# Reshaping a minibinder against a GST N-terminal domain-containing protein

The target is a protein from Gammaproteobacteria that contains a glutathione S-transferase (GST) N-terminal domain.

Target sequence: MKLYLNDTSPFSRVALATLLLSNQSNVELVWVDPWASPTELLQVNPFSMIPTLQLESGTNMIESLAICQFLVTKYQPIDVQALRLDDEHECALMGQAKTLMEISFKSVALGRFIELPNELHQRAIVAVQRALIELNRILESNQTTTHIESSLATLYLHCALDYIEFRHGELFEQYAQQPILDFMRHSPYHSLLNQISVAKLANQPSFTELNNTKI

The starting design is a helical minibinder of 67 residues: SLSKMSPEEQRYMRARAAKKYGYDIAKALLEWYMENHPEDEGLSNEDIDAIVDSPEIQEQAERWAQP

Folding the sequences together gives this model.
């Protein structure tokens, strides 16, 4: 399999984490800049987006949730469960996690490609702030009642929070309170995600190197 | 790998990187330096200033300025 990724994308990082959790051994990491529209990426993804997963069958799989849900459903790893579409709490948490990841990424892209100040960027920043405040409340409530901690929703949420800390560090320090910090520290993915941090992925490690150092 | 930089050296480097490259990426720049230079220890403030101003750190900061 080939995974097309970079070091900063939270979407490609959640796909990489899912591959590592799925006990895969024959994976090539293809490091690309999606903003450059490279020919290699365009041959497998017309949107020039990451993650993109090329299967051994030649199937090209696009969009991080489609990739992750496929991998977990097919390989049934012990340490991450597929999203249960009839579970109200899992679906609600996934919706928050994925939206938080998307709006946080868009806020960075808007600030880079469009002159500031602009209303779309300001609305995205305020939405991240409101979402962090609400997430503190939700995580405090859920500490006593939920079993979803080993799920795709948990993995996505942790990746989204890491991305906010990376790109909106001041906002994160101000609004990510003890319930969020406890979630990240006690997440089943804390150790794995620290081994695939932005700092480590910036050195473009091989999948074999990552697979040998996980946990 | 574990870096040999002291907590004091780490705090100074992070603060210096924040001043030059921005608050948000300073932690990631420090972690990236430590990942690539795990053996470095006993750094003066002058040594850290030179590292933060180096082409290596500046080029990485510029790469991460992309979305």
């Amino acid at each position: 399999m080939k995974l097309y990724l970079n070091d900063t994308s939270p979407f490609s990082r959640v796909a990489l984490a899912t591959l590592l959790l799925s006990n895969q051994s024959n994976v090539e990491l293809v490091w690309v800049d999606p903003w450059a529209s490279p020919t290699e990426l365009l041959q497998v993804n017309p949107f020039s987006m990451i993650p993109t997963l090329q299967l051994e069958s030649g199937t090209n799989m696009i969009e991080s949730l489609a990739i992750c849900q496929f991998l977990v459903t097919k390989y049934q790893p012990i340490d991450v469960q597929a999203l249960r579409l009839d579970d109200e709490h899992e679906c609600a948490l996934m919706g928050q996690a994925k939206t938080l990841m998307e709006i946080s990424f868009k806020s960075v892209a808007l600030g880079r490609f469009i002159e500031l100040p602009n209303e779309l960027h300001q609305r995205a920043i305020v939405a991240v702030q409101r979402a962090l405040i609400e997430l503190n409340r939700i995580l405090e409530s859920n500490q006593t009642t939920t079993h979803i901690e080993s799920s795709l929703a948990t993995l996505y949420l942790h990746c989204a929070l890491d991305y906010i800390e990376f790109r909106h560090g001041e906002l994160f320090e101000q609004y990510a309170q003890q319930p969020i910090l406890d979630f990240m520290r006690h997440s089943p993915y804390h150790s794995l995600l620290n081994q695939i941090s932005v700092a480590k992925l910036a050195n473009q490690p091989s999948f074999t190197e990552l697979n040998n150092t996980k946990i | 790998s574990l870096s040999k930089m002291s907590p004091e050296e780490q705090r100074y480097m992070r603060a210096r990187a924040a001043k030059k490259y921005g608050y948000d990426i300073a932690k990631a720049l420090l972690e990236w330096y430590m990942e690539n230079h795990p053996e470095d220890e006993g750094l003066s403030n002058e040594d850290i200033d030179a590292i933060v101003d180096s082409p290596e750190i500046q080029e990485q900061a510029e790469r991460w300025a992309q979305p």

The site includes a largely charged stretch of the target from E165 to E173, with F166 as an aromatic surface, and a neighbouring stretch from S197 to Q204. Target N6, D7, T8, W35 and R112 lie alongside. The binder approaches mainly with helix 2, helix 4 and its C-terminal tail.

Nothing here is measured in a lab: the structures are computed, and each effect is judged from a prediction of the interface. Each variant is made from the best design so far, called the template, and compared with it.

## Helix 2 and the C-terminus

The first variant combines Y23G and E31W, and predicted binding is greatly reduced. In the template, binder Y23 lies against target G169, E170 and E173 and hydrogen-bonds to E173, while binder E31 only grazes target A199. The variant has no reliable placement on the target. Removing the ring, adding a bulky tryptophan, or both could be responsible.

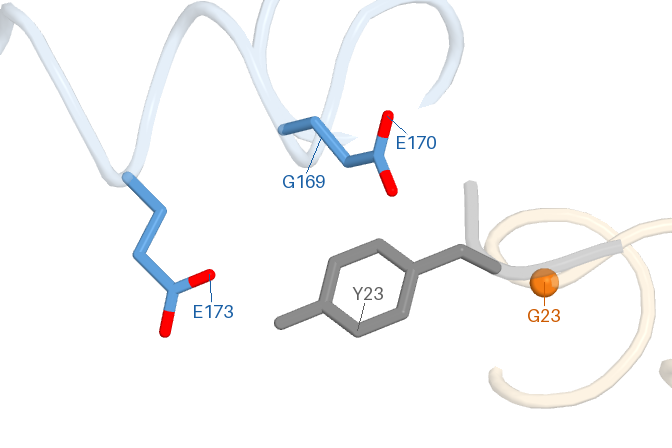
Y23G beside target G169, E170 and E173, with the old side chain in gray, the new one in orange and target residues in blue. In every panel, a dashed line is a polar contact in that particular model; only those that persist from model to model count as bonds in the text.

With P67Q, the modelled interface improves. The binder's terminal proline rests on target W35, A109, R112 and F113, with a backbone hydrogen bond to W35. Glutamine instead hydrogen-bonds to target D7 and T8 and packs against T8. Its amide can both donate and accept hydrogen bonds, which probably suits this polar loop. This variant becomes the template.

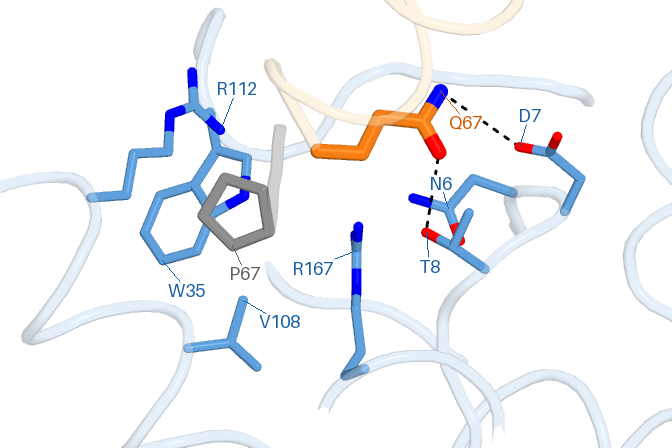
P67Q with target D7, T8, W35 and R112.

Next comes D24S, and predicted affinity increases. Binder D24 hydrogen-bonds to the backbone of target G169 and E170, but places its negative charge near that of E170. Serine keeps the bond to G169 and the packing on target R167 and H168, so relief of charge repulsion is the likely benefit. S24 is carried forward.

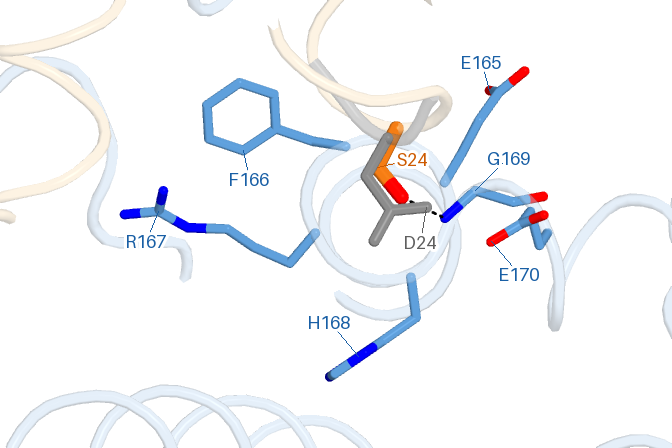
D24S beside the target stretch from E165 to E170.

Pairing Y23F with Q66G leaves predicted binding unchanged. Phenylalanine covers the same target residues as tyrosine, without the hydrogen bond to E173. Glycine gives up the backbone bond from binder Q66 to target R112, and binder S24 slips off target H168. Unless the effects cancel, neither the tyrosine hydroxyl nor the glutamine side chain is essential. The template stays.

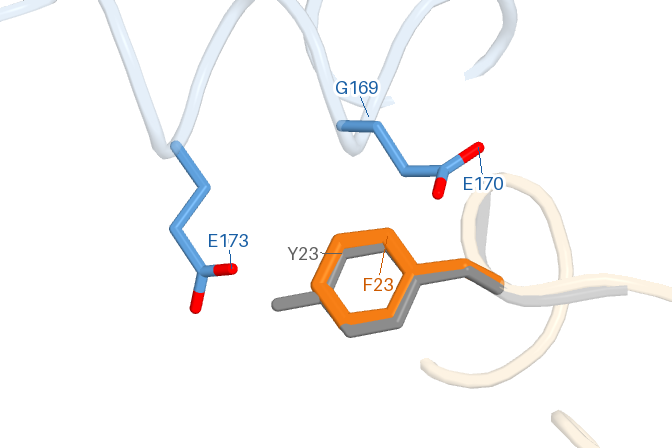
Y23F against target G169, E170 and E173.

## The face opposite target E165 and F166

A28V makes the modelled interface deteriorate. Binder A28 sits against target F166, and valine reaches further, to V198 and A199. However, binder W64 loses its packing on target A199, and S24 its packing on H168. The branched side chain may crowd a space that alanine already fills, displacing its neighbours. Alanine is retained.

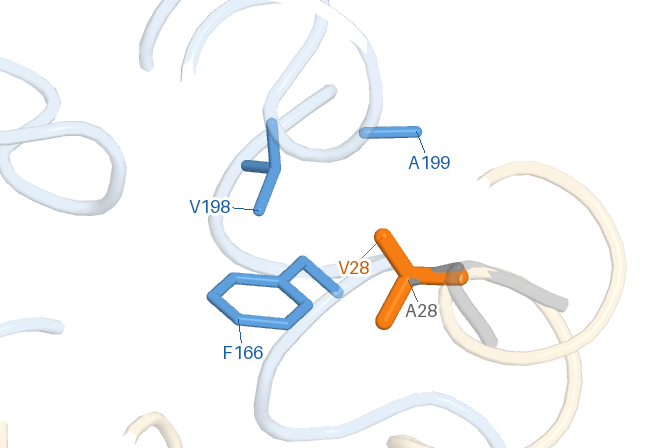
A28V with target F166, V198 and A199.

For K27R, predicted affinity decreases. Both binder side chains form a salt bridge with target E165. Nearby, binder S24 gains a bond to the backbone of target R167 but leaves H168, and binder Y23 no longer packs on target E173. The larger guanidinium group may shift the helix, so preserving charge appears insufficient. Lysine stays.

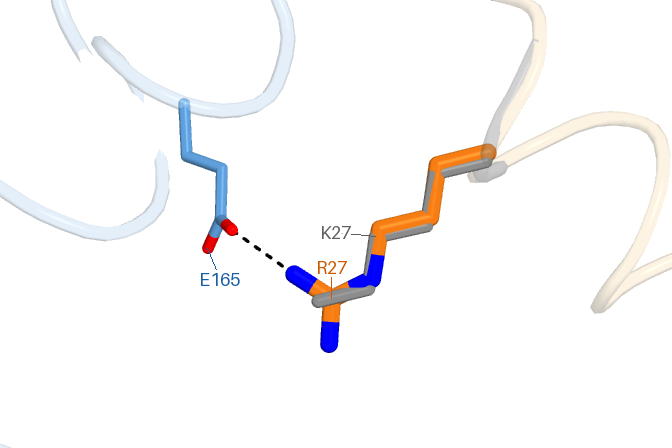
K27R opposite target E165.

At the binder's far end, Q66E makes no appreciable difference to predicted binding. The hydrogen bond to target R112 comes from the binder's backbone and survives the replacement. The added negative charge forms no salt bridge with that arginine, and the template keeps Q66.

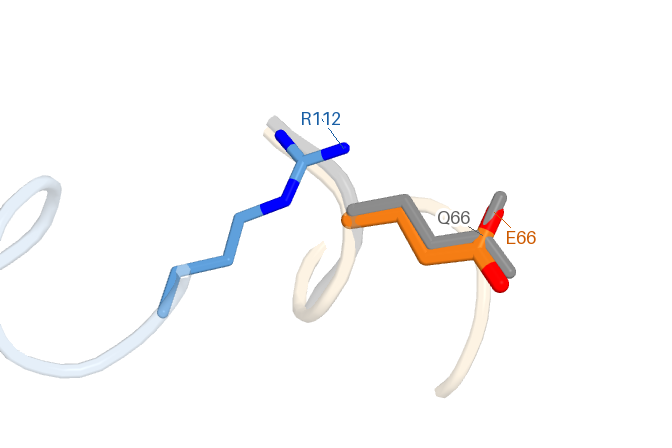
Q66E next to target R112.

Back on helix 2, K27N reduces predicted binding. The short, neutral asparagine loses the salt bridge with target E165 and finds no lasting partner, while S24 again leaves H168. Binder E31 gains contacts with target S197, A199 and K200, apparently without compensating. Together with K27R, this suggests that both the charge and the shape of lysine matter, and it remains in place.

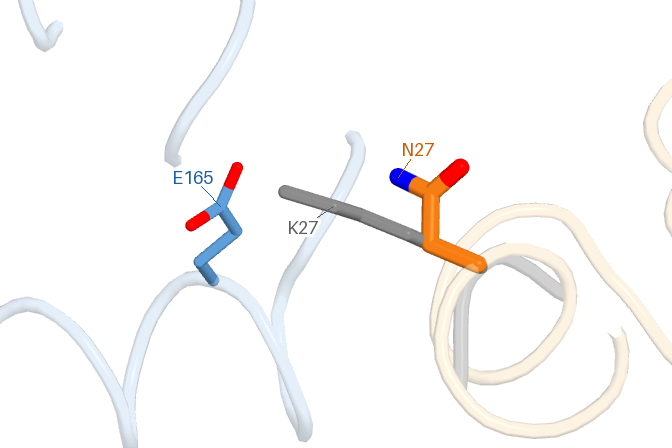
K27N opposite target E165.

After I25L, the modelled interface is about as good as before. Leucine packs on target F166, which isoleucine only brushes, and binder S24 gains a bond to the R167 backbone. Against that, S24 loses target H168 and binder Q67 loses its bond to target D7. Gains and losses may balance, and the replacement is not adopted.

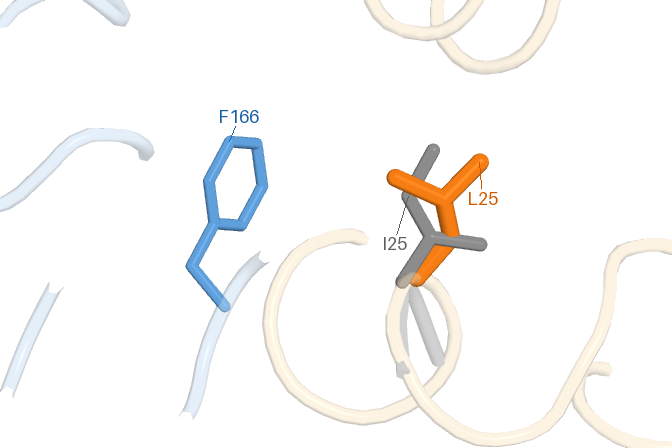
I25L beside target F166.

## The tail and the end of helix 2

Q67P restores the original terminal residue, and predicted affinity decreases. Proline returns to target W35 and F113, giving up glutamine's hydrogen bonds to D7 and T8 and its backbone bond to R167. New backbone bonds from binder W64 and A65 to target R112 do not appear to make up for this. The reversal supports the value of glutamine, which is kept.

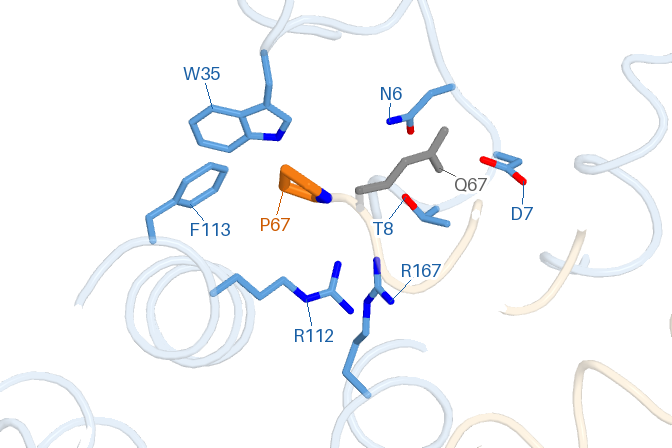
Q67P with target D7, T8, W35 and F113.

When W32Y and E35I are introduced together, predicted binding is improved. Binder W32 packs on target A199 and hydrogen-bonds to N203, whereas tyrosine rests on A202. Isoleucine trades the salt bridge between binder E35 and target K200 for packing on A199 and K200.

Elsewhere, binder I25 settles on target F166, Q67 reaches target N6, and S24 exchanges H168 packing for a bond to the R167 backbone. Nonpolar side chains plausibly suit the two target alanines and the hydrocarbon stem of K200, though neither replacement can be credited alone. Both enter the template.

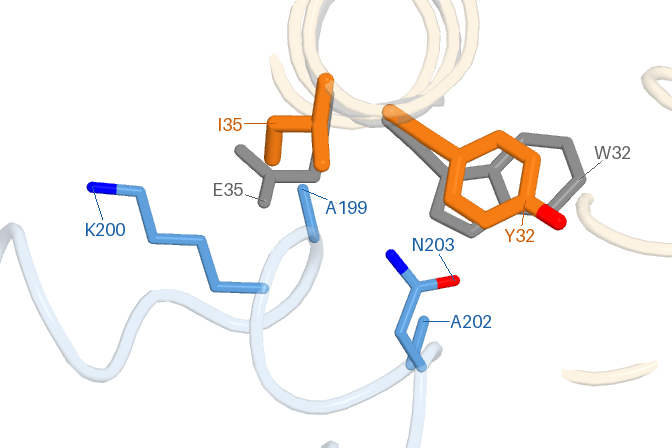
W32Y and E35I over target A199, K200, A202 and N203.

With E31A and Q67I, the modelled interface deteriorates. In this template, binder E31 hydrogen-bonds to target S197 and packs on A199, while alanine only skims A199. Isoleucine at the tail still packs on target N6 and T8 and makes a backbone bond to T8, but cannot reproduce glutamine's side-chain hydrogen bonds to D7 and T8. Either polar loss could contribute, and neither replacement is kept.

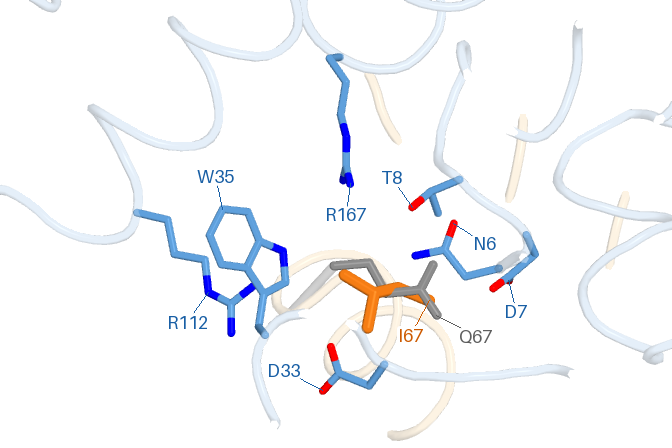
Q67I among target N6, D7, T8 and W35.

## Helix 4

Q60Y causes a large decrease in predicted affinity. Binder Q60 makes only glancing contact with target D7 and A202, yet the tyrosine variant yields no dependable pose. Those light contacts do not explain the loss, although there may be too little room for a ring. Q60 stays.

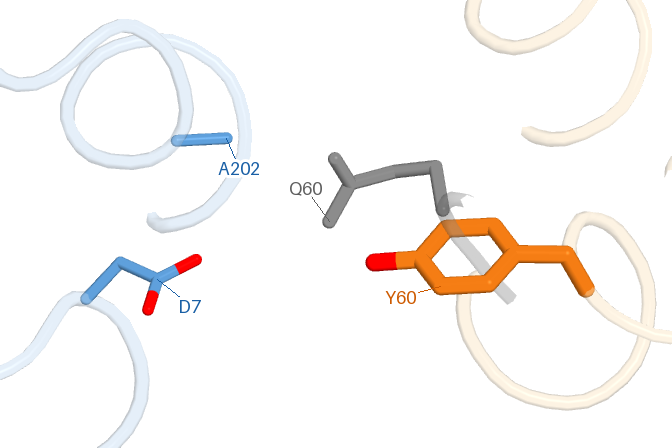
Q60Y laid onto the template's pose, with target D7 and A202.

Under W64Y, the modelled interface deteriorates sharply. Binder W64 packs against target T8, F166, V198, A199 and A202, hydrogen-bonds to D7, and makes a backbone bond to R167. With tyrosine, no convincing complex is predicted. The smaller ring probably cannot fill this pocket and satisfy D7 as the indole does, so tryptophan is retained.

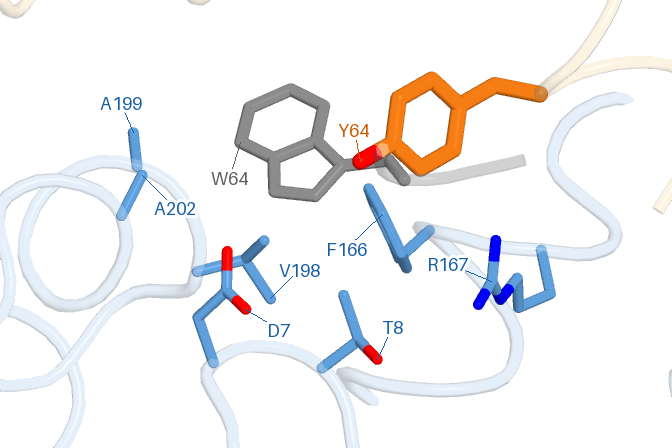
W64Y laid onto the template's pose, with target D7, T8, F166, V198, A199 and A202.

## The edges of the interface

Y23N decreases predicted affinity. Asparagine touches and hydrogen-bonds to target E170, but loses the contacts tyrosine makes with G169 and E173. Binder Q67 also loses its packing on target N6. Since the variant carrying phenylalanine holds level, broad coverage by a ring seems more useful here than a hydrogen bond. The template keeps Y23.

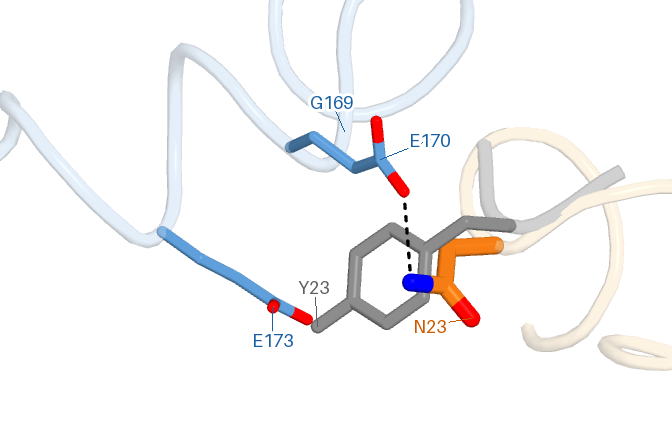
Y23N beside target G169, E170 and E173.

For Q66Y, predicted binding is greatly reduced. Binder Q66 meets target R112 through its backbone, and the tyrosine variant cannot be placed with confidence. That contact alone does not explain the result. As glutamate is tolerated, and glycine too alongside Y23F, the ring's bulk is a possible cause. Glutamine remains.

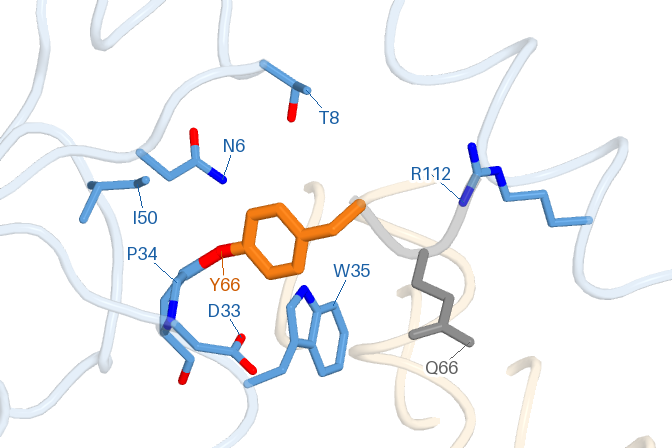
Q66Y with target T8, P34, W35 and R112.

With E31T, predicted affinity decreases. Threonine still packs on target A199 but loses the hydrogen bond to S197, probably because it is too short. Its branched side chain is also less favorable in a helix. The result fits the earlier decline with E31A, though that variant also altered the tail. E31 is kept.

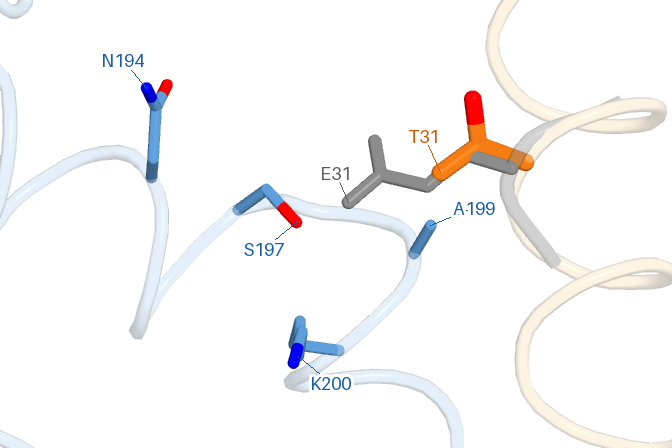
E31T near target S197, A199 and K200.

## The assembled interface

The best design carries D24S, W32Y, E35I and P67Q. Its modelled interface is confident and greatly improved over that of the starting design.

Final sequence: SLSKMSPEEQRYMRARAAKKYGYSIAKALLEYYMINHPEDEGLSNEDIDAIVDSPEIQEQAERWAQQ

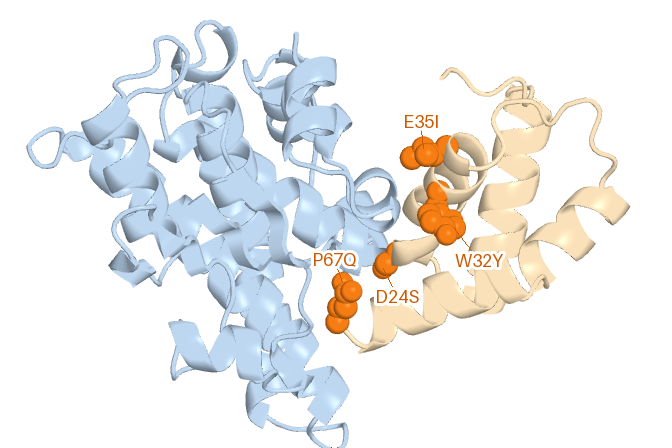
The final complex, with the target in pale blue, the binder in pale orange and side chains that differ from the start as orange spheres.

The predictions favor tryptophan at binder position 64, filling the pocket around target F166, V198, A199 and A202 while bonding to D7. Along helix 2, they favor an aromatic ring at 23 over target G169 to E173, a small neutral polar residue at 24, lysine at 27 opposite target E165, and alanine at 28 against F166. Further along, they favor glutamate at 31 reaching target S197, with tyrosine at 32 and isoleucine at 35 together covering A199, K200 and A202. At the tail, glutamine at 67 suits target D7 and T8.

The same predictions argue against an acidic side chain at binder position 24, arginine or asparagine at 27, valine at 28, threonine at 31, proline at 67, and tyrosine at 60, 64 or 66.